# Designing a minibinder for an Lrp/AsnC family transcription regulator

Our target is an Lrp/AsnC family transcription regulator: MDDIPLDEVDRSILHQLQLNARQTDTEIAEKVDVTSTTVRNRLDKLEDAGVIRGYHPEINYEQAGYPLHVMFVCTVNPNELESVTEQTLDVRGVVTTRDLLGGERNVHIEVVAGTVSEVEEIRNELANLSMTINSSEIISETQVQSWDHFYPRTGPDADQDDDTDDGSVTDQR

We start from this 79-residue minibinder: SLIMVKKLMLQLLLYIEDNGTPEQKAIAQRVREKYEEAEDINNATAAQLVAFIDGFKAELSDPETQRFLRDLKREVEKQ

Structure prediction before any mutation:
Amino acid sequence: MDDIPLDEVDRSILHQLQLNARQTDTEIAEKVDVTSTTVRNRLDKLEDAGVIRGYHPEINYEQAGYPLHVMFVCTVNPNELESVTEQTLDVRGVVTTRDLLGGERNVHIEVVAGTVSEVEEIRNELANLSMTINSSEIISETQVQSWDHFYPRTGPDADQDDDTDDGSVTDQR
Amino acid sequence: SLIMVKKLMLQLLLYIEDNGTPEQKAIAQRVREKYEEAEDINNATAAQLVAFIDGFKAELSDPETQRFLRDLKREVEKQ
């Protein structure tokens, strides 16, 4: 995916989407102080460049009937990583994979399921791939927070490396 | 909750699958079969399942498996 420079408008649009992706182009335009046509054009640009990969609801899977959430830590030969990762995405119940650098414990696979039997079936399917399952962990809680660094920042937060204060008068050097 | 019973049961079974001896894995398979016979975990079936697992206490004596089993029993007793 090629890197593209993001300007202030692009960053502001991304910020608005992170707060609420169901906003209309018009609602975003009002908040970012541009036209709705500009918002649409920038969204198309961000999507075409792959900065925005898609729009997916954040789902509470337990409330949706899939309360079992498991992370498998696996080892895959680096020569086979792309192929095996693609195969894992075809396994029913897999919701996320992460490839890590290194030759061991280099694939993390998260699955959701409704029953213990379903988890075992998923584990068996994964075990048939060219991987070793090193550990299996029950995820008890997940919290997600949107990164808010896209919103423009201003301020005098230059270096503060000279805060060697004696503390008697000031706050600090 | 009965969902927490499911999670704790899964925790026990996955731990045995990842770390257990062949004998312990065979026990885990029998526990899974018993769980599937219930089709639905309610207060009575959860208690019966825990009693079934307790029948294997000699084979499941390692500290970590005993910790998971203790957590499961405690949750079932809340039901």

Every structure and outcome here is computed, and no binding has been measured.

## Round 1: L10K+E17P

We begin with L10K+E17P, which is predicted to be severely damaging. In the starting design, L10 on the binder's first helix nestles among the target's hydrophobic L68, V116, V119 and I138, while binder E17 forms a salt bridge with target R123. The variant cannot be placed reliably. Lysine probably brings a charge into a greasy patch, and proline may disturb the helix, but we cannot separate the two effects. The starting design remains the current lead.

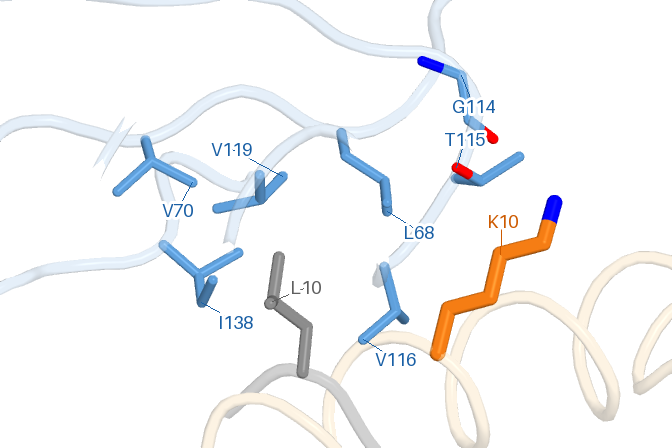
L10K laid onto the earlier design's pose, with the old side chain gray, the new one orange and target residues, including L68, V116, V119 and I138, blue. Here and below, any dashes link polar atoms that lie close in one sampled model; the discussion ignores those that don't recur across predictions.

## Round 2: L10N+D18E

With L10N+D18E, predicted affinity falls sharply. Binder D18 normally pairs with the charge of target R123, rests against S135 and hydrogen-bonds to the backbone and side chain of S136. After the swaps, no dependable binding arrangement emerges. Asparagine is uncharged but likely too polar to replace leucine, and the longer glutamate may overshoot the partners that aspartate reaches.

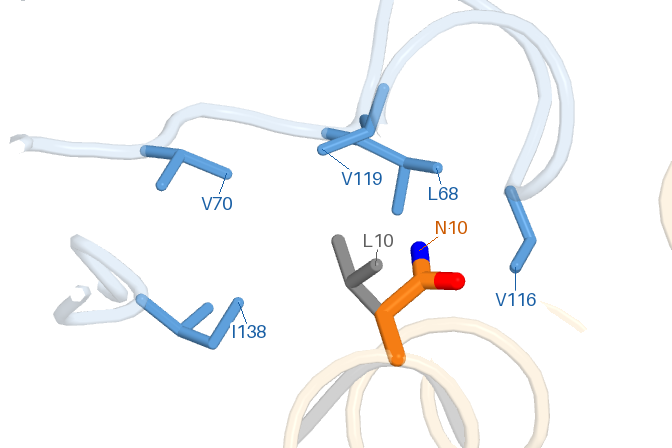
L10N overlaid on the earlier pose, among target L68, V70, V116, V119 and I138.

## Round 3: L10R+Q11L

Next comes L10R+Q11L, far inferior by the score. Both original binder residues touch target I138, and the variant's position is too uncertain for us to read new contacts. Leucine seems a reasonable neighbor for isoleucine, so suspicion falls on arginine, which would have to bury its charge. We stay with the starting design.

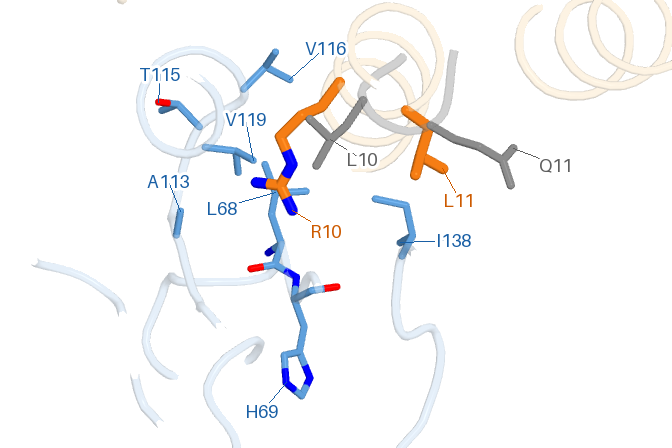
L10R+Q11L overlaid on the earlier pose, near target L68, V116, V119 and I138.

## Round 4: K6Q+E33T

K6Q+E33T is predicted to be strongly beneficial and becomes the current lead. Binder K6 only grazes target L68, G114 and V116, whereas Q6 settles against L68 and hydrogen-bonds to the G114 backbone. Position 33, on the binder's second helix, has no lasting target contact in either form.

Notice the changes elsewhere. Binder M9, D18 and N42 gain packing against target V116, S136 and T115, respectively, while binder K7 loses its packing with target P67, and binder Y35 with target V116. The glutamine's hydrogen bond is an appealing explanation, but the swaps arrive together, and we carry both forward.

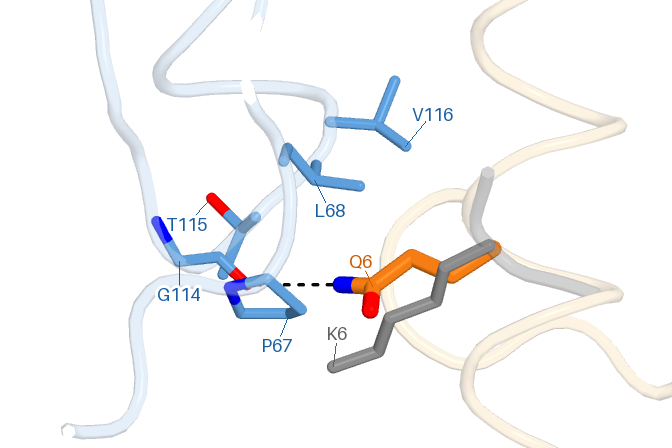
K6Q beside target P67, L68, G114, T115 and V116.

## Round 5: M9W+N42H

On that new background, M9W+N42H is predicted to be very harmful. In the current lead, binder M9 leans on target V116. N42, in a binder loop, touches target T115 and hydrogen-bonds to the backbones of V116 and S117 and to the S117 side chain. Neither replacement keeps a stable contact. The rings may fit poorly where a flexible methionine and a compact amide sit comfortably.

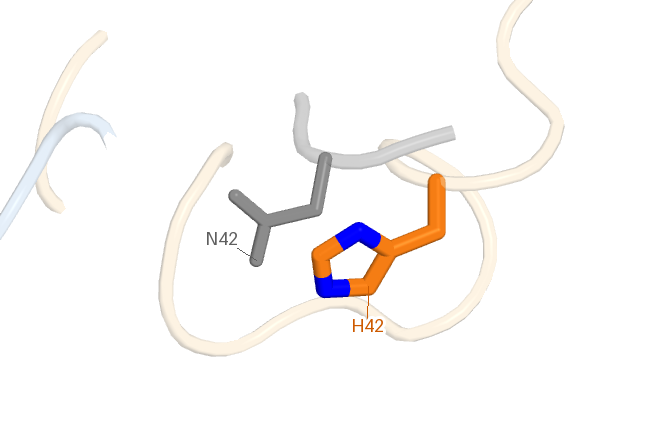
N42H with the old binder laid onto the new pose, and no target residue near enough to draw.

## Round 6: I3L+R32P

Predicted affinity falls steeply with I3L+R32P. On the binder's first helix, L3 keeps the isoleucine's contact with target P67 and adds E62. On its second helix, R32 has a salt bridge to target E120, but proline merely brushes S117 and E120. Binder N42 also loses its hydrogen bonds, and binder E17 ends up near the like charge of target E120. Proline is the likelier culprit, since it removes a charge and may bend the helix.

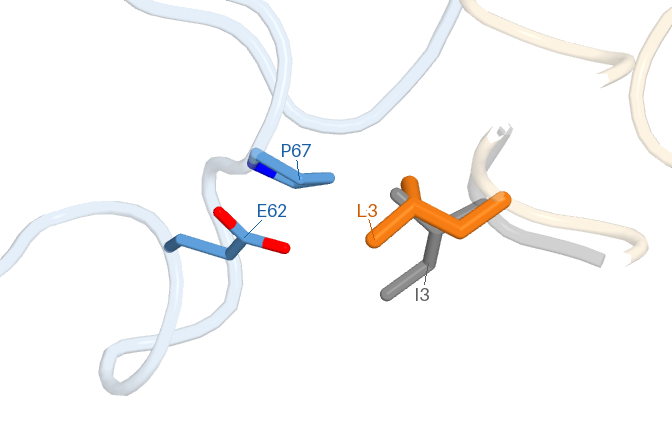
I3L next to target E62 and P67.

## Round 7: V5I+T33D

V5I+T33D is superior by the score, so both swaps join the current lead. Neither binder position, on the first and second helices respectively, holds a steady contact with the target before or after. The interface gain lies elsewhere, with binder I3 now resting against target E62. A subtle shift within the binder is possible, but the contacts do not really explain this result.

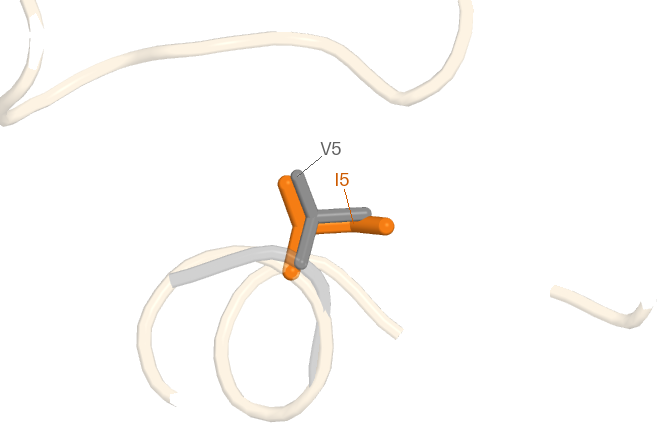
V5I, with no target residue close enough to be shown.

## Round 8: I3G+I41V

I3G+I41V is predicted to be highly deleterious. Glycine gives up binder I3's contacts with target E62 and P67. In the binder's loop, V41 sits against target V116, which I41 only skims. Meanwhile, binder M9 loses that same valine, and binder Q6 picks up packing with target L68. Plausibly, these gains cannot repay the lost packing and glycine's tendency to loosen a helix.

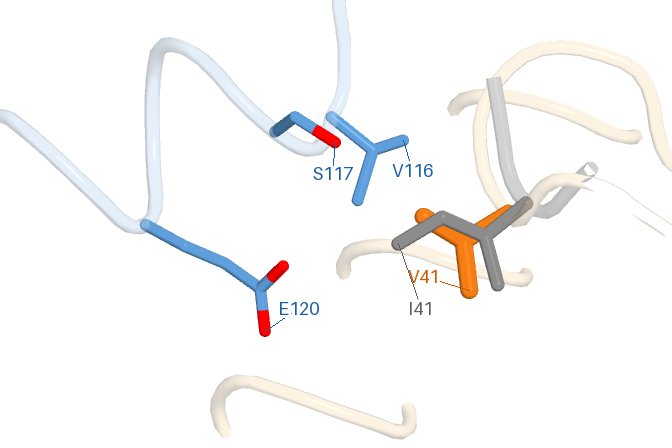
I41V near target V116, S117 and E120.

## Round 9: L10W+N42T

Now take L10W+N42T, which is far inferior to the current lead by the score. The variant finds no trustworthy placement. Tryptophan is hydrophobic, but may be too bulky for the space among target L68, V116, V119 and I138. Threonine, in turn, may miss the hydrogen bonds that binder N42 makes to target V116 and S117. Either swap could account for the loss.

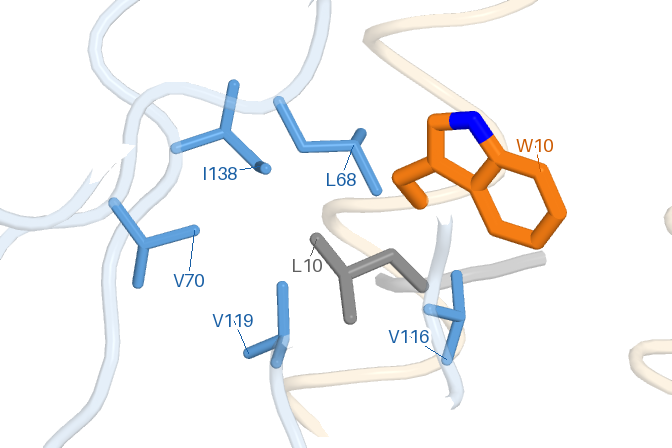
L10W among target L68, V70, V116, V119 and I138.

## Round 10: E17D+D18N

For E17D+D18N, predicted affinity falls. Binder D17 still touches target R123, and binder N18 keeps its packing with target S135 and S136, along with the hydrogen bond to the S136 backbone. What disappears is the salt bridging to R123 and the bond to the S136 side chain. Shortening one acid and neutralizing the other thus suggests that packing alone is a poor substitute for charge pairing here.

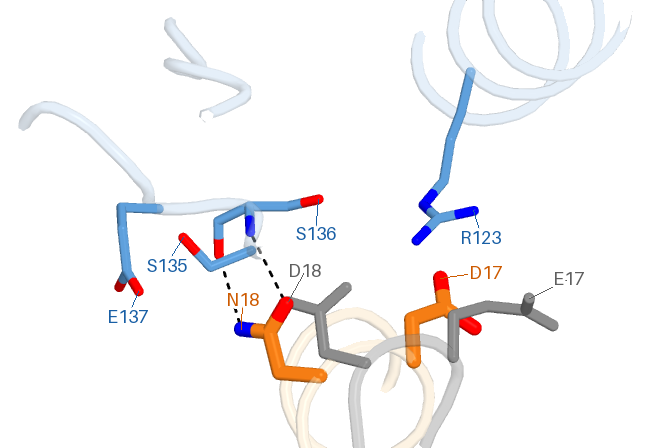
E17D+D18N with target R123, S135, S136 and E137.

## Round 11: L10H+D18E

L10H+D18E is predicted to do heavy damage. We have no reliable complex to inspect, so we reason from the old contacts. Histidine's polar ring probably suits the target's hydrophobic patch poorly, and glutamate may misalign the bonds to target R123 and S136. As in round 2, D18E accompanies a swap at binder L10, so its own cost is unknown.

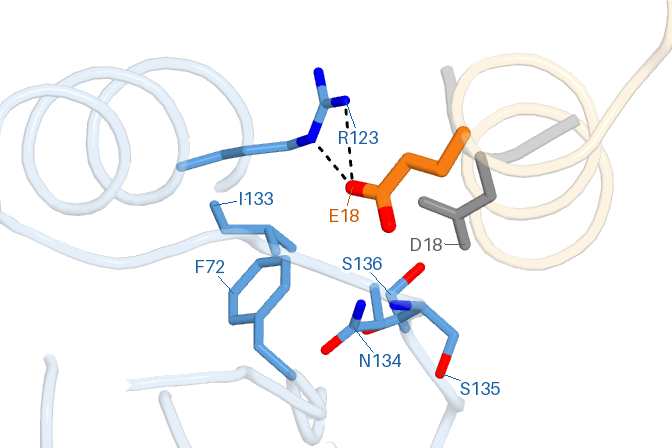
D18E near target residues including F72, R123, S135 and S136.

## Round 12: R32N+I41Y

R32N+I41Y brings a large fall in predicted affinity. Binder N32 touches target V116 and hydrogen-bonds to S117, but the salt bridge to E120 is gone, and binder Y41 finds no steady partner. Binder N42 loses its hold on target T115 and the V116 and S117 backbones, while binder E17 sits near the like-charged target E120. New contacts from binder Q6 to target L68 and binder E36 to target S117 apparently fail to compensate.

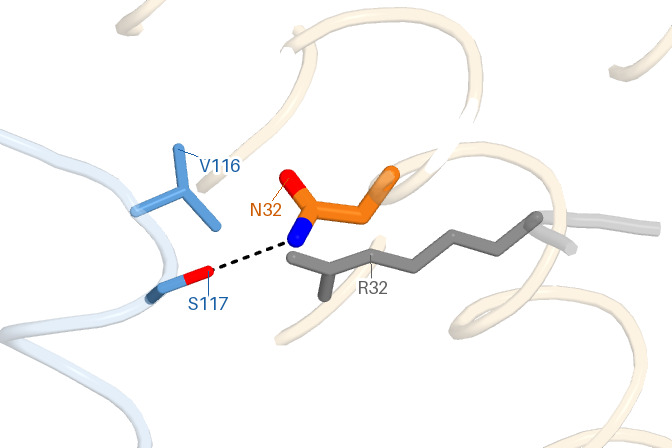
R32N by target V116 and S117, with the old binder laid onto the new pose.

## Round 13: R32M+I41Q

The pair R32M+I41Q is also predicted to be very harmful. Binder M32 lies against target V116 and S117, and binder E36 reaches that serine too, but binder Q41 makes no lasting contact. Again the salt bridge vanishes, along with binder N42's packing and backbone bonds. Every replacement of R32 leaves binder E17 near target E120, so the arginine may both offset that charge and help seat the loop, although it is never swapped alone.

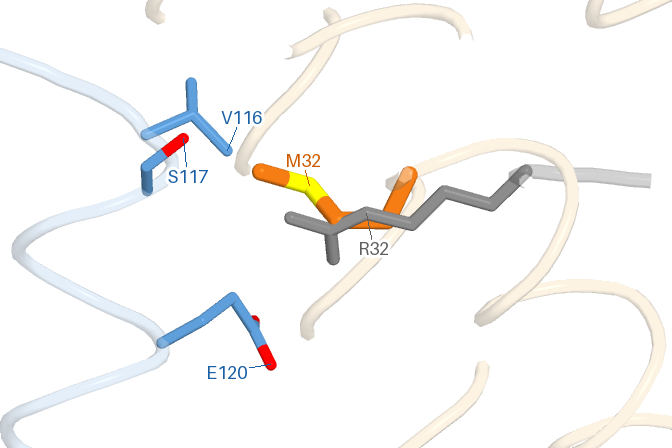
R32M by target V116, S117 and E120, with the old binder laid onto the new pose.

## Round 14: I3K+E17Q

I3K+E17Q is predicted to be deleterious. Binder K3 preserves the packing with target E62 and P67 and even adds a hydrogen bond to the E62 backbone. Binder Q17 stays against target R123 but cannot form a salt bridge. That lost charge pair would fit with round 10, though the lysine may carry a cost of its own.

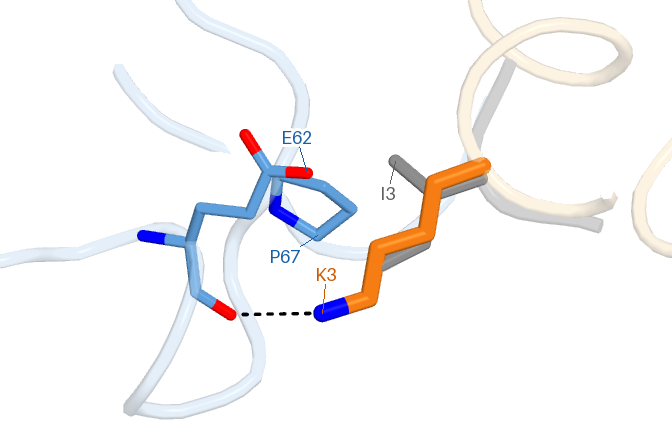
I3K beside target E62 and P67.

## Round 15: Q11L+A38T

Q11L+A38T is predicted to be neutral, and the current lead stays as it is. Binder L11 touches target I138 just as glutamine does, and position 38 on the binder's second helix has no regular target contact either way. This tolerance strengthens our suspicion that L10R drives the loss in round 3.

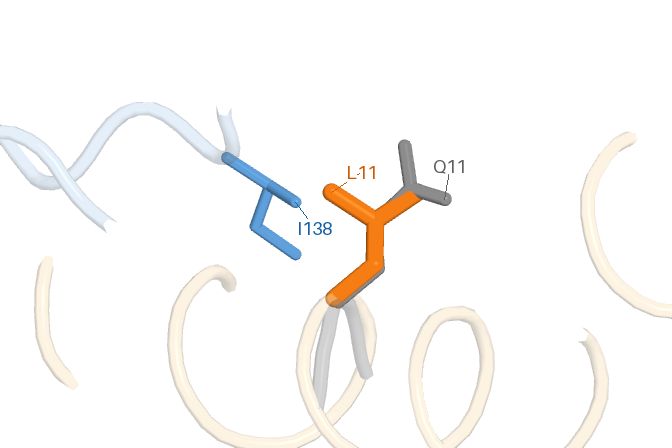
Q11L alongside target I138.

## Round 16: E17Q+D18H

By the score, E17Q+D18H is greatly inferior. Binder Q17 now hydrogen-bonds to target E120 and leaves R123. Binder H18 keeps only the contact with target S135, giving up R123 and S136. The drop is larger than in round 10, perhaps because the asparagine there still holds the target's S136 backbone.

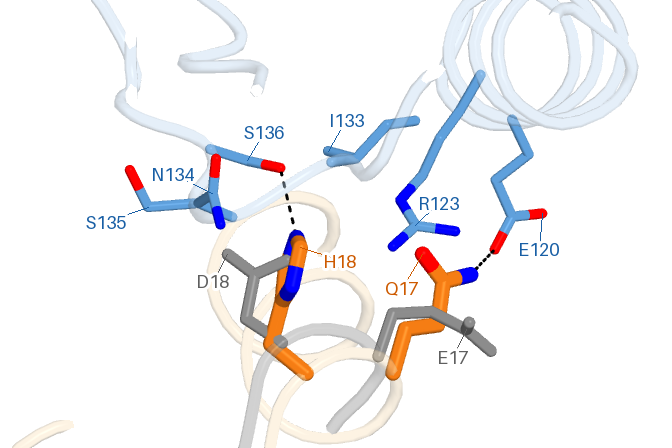
E17Q+D18H with target residues including E120, R123, S135 and S136.

## Round 17: K7R+K78R

K7R+K78R is predicted to be tolerated, with essentially no change, so neither swap is kept. Binder R7 maintains the lysine's salt bridge with target E62 and adds a hydrogen bond to the P67 backbone, without evident benefit. Position 78, on the binder's fourth helix, does not steadily engage the target in either form.

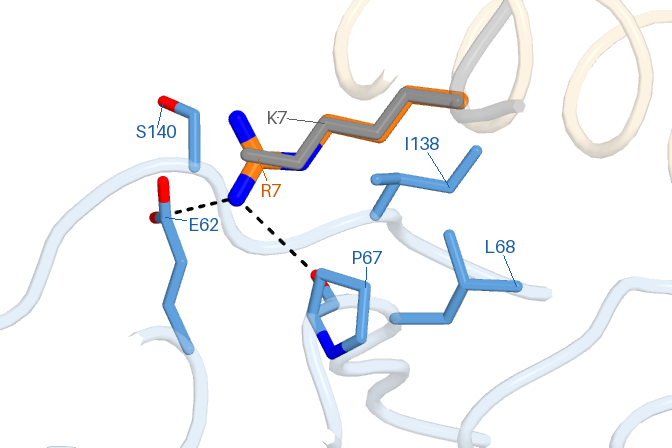
K7R near target E62, P67, L68, I138 and S140.

## What this target wants from a binder

The best design comes from round 7 and carries V5I+K6Q+E33D relative to the start. It is far superior to the starting design by the score, and its interface is predicted with confidence.

Here is its sequence: SLIMIQKLMLQLLLYIEDNGTPEQKAIAQRVRDKYEEAEDINNATAAQLVAFIDGFKAELSDPETQRFLRDLKREVEKQ

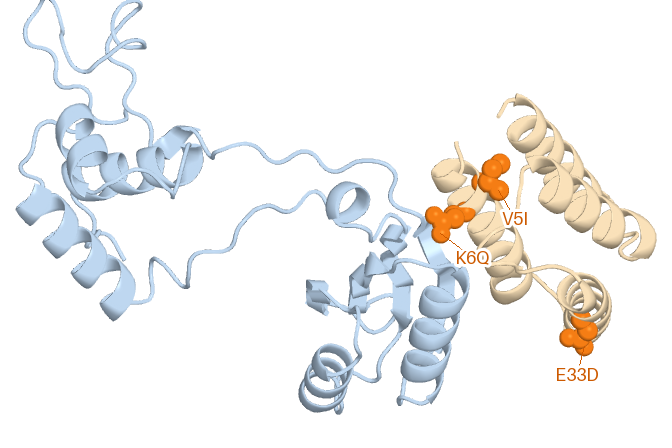
The whole final complex, with the target pale blue, the binder pale orange and side chains that differ from the start as orange spheres.

The predictions favor a hydrophobic center on the binder's first helix. L10 fits among target L68, V116, V119 and I138, flanked by binder M9 against target V116 and binder L14 against target V70 and S136. Binder I3 covers target E62 and P67, and binder position 11 accepts glutamine or leucine.

Around that center, they favor matched charges: binder E17 and D18 for target R123, binder R32 for target E120, and lysine or arginine at binder position 7 for target E62. They also favor side chains that hydrogen-bond to the target's backbone, with binder Q6 reaching target G114, binder D18 target S136, and binder N42 target V116 and S117.

Because the swaps come in pairs, individual blame remains an inference. Still, the predictions argue against charged, polar or oversized residues at binder position 10, neutralizing the acids at 17 and 18, replacing R32 or N42, and putting proline or glycine into the helices that face the target.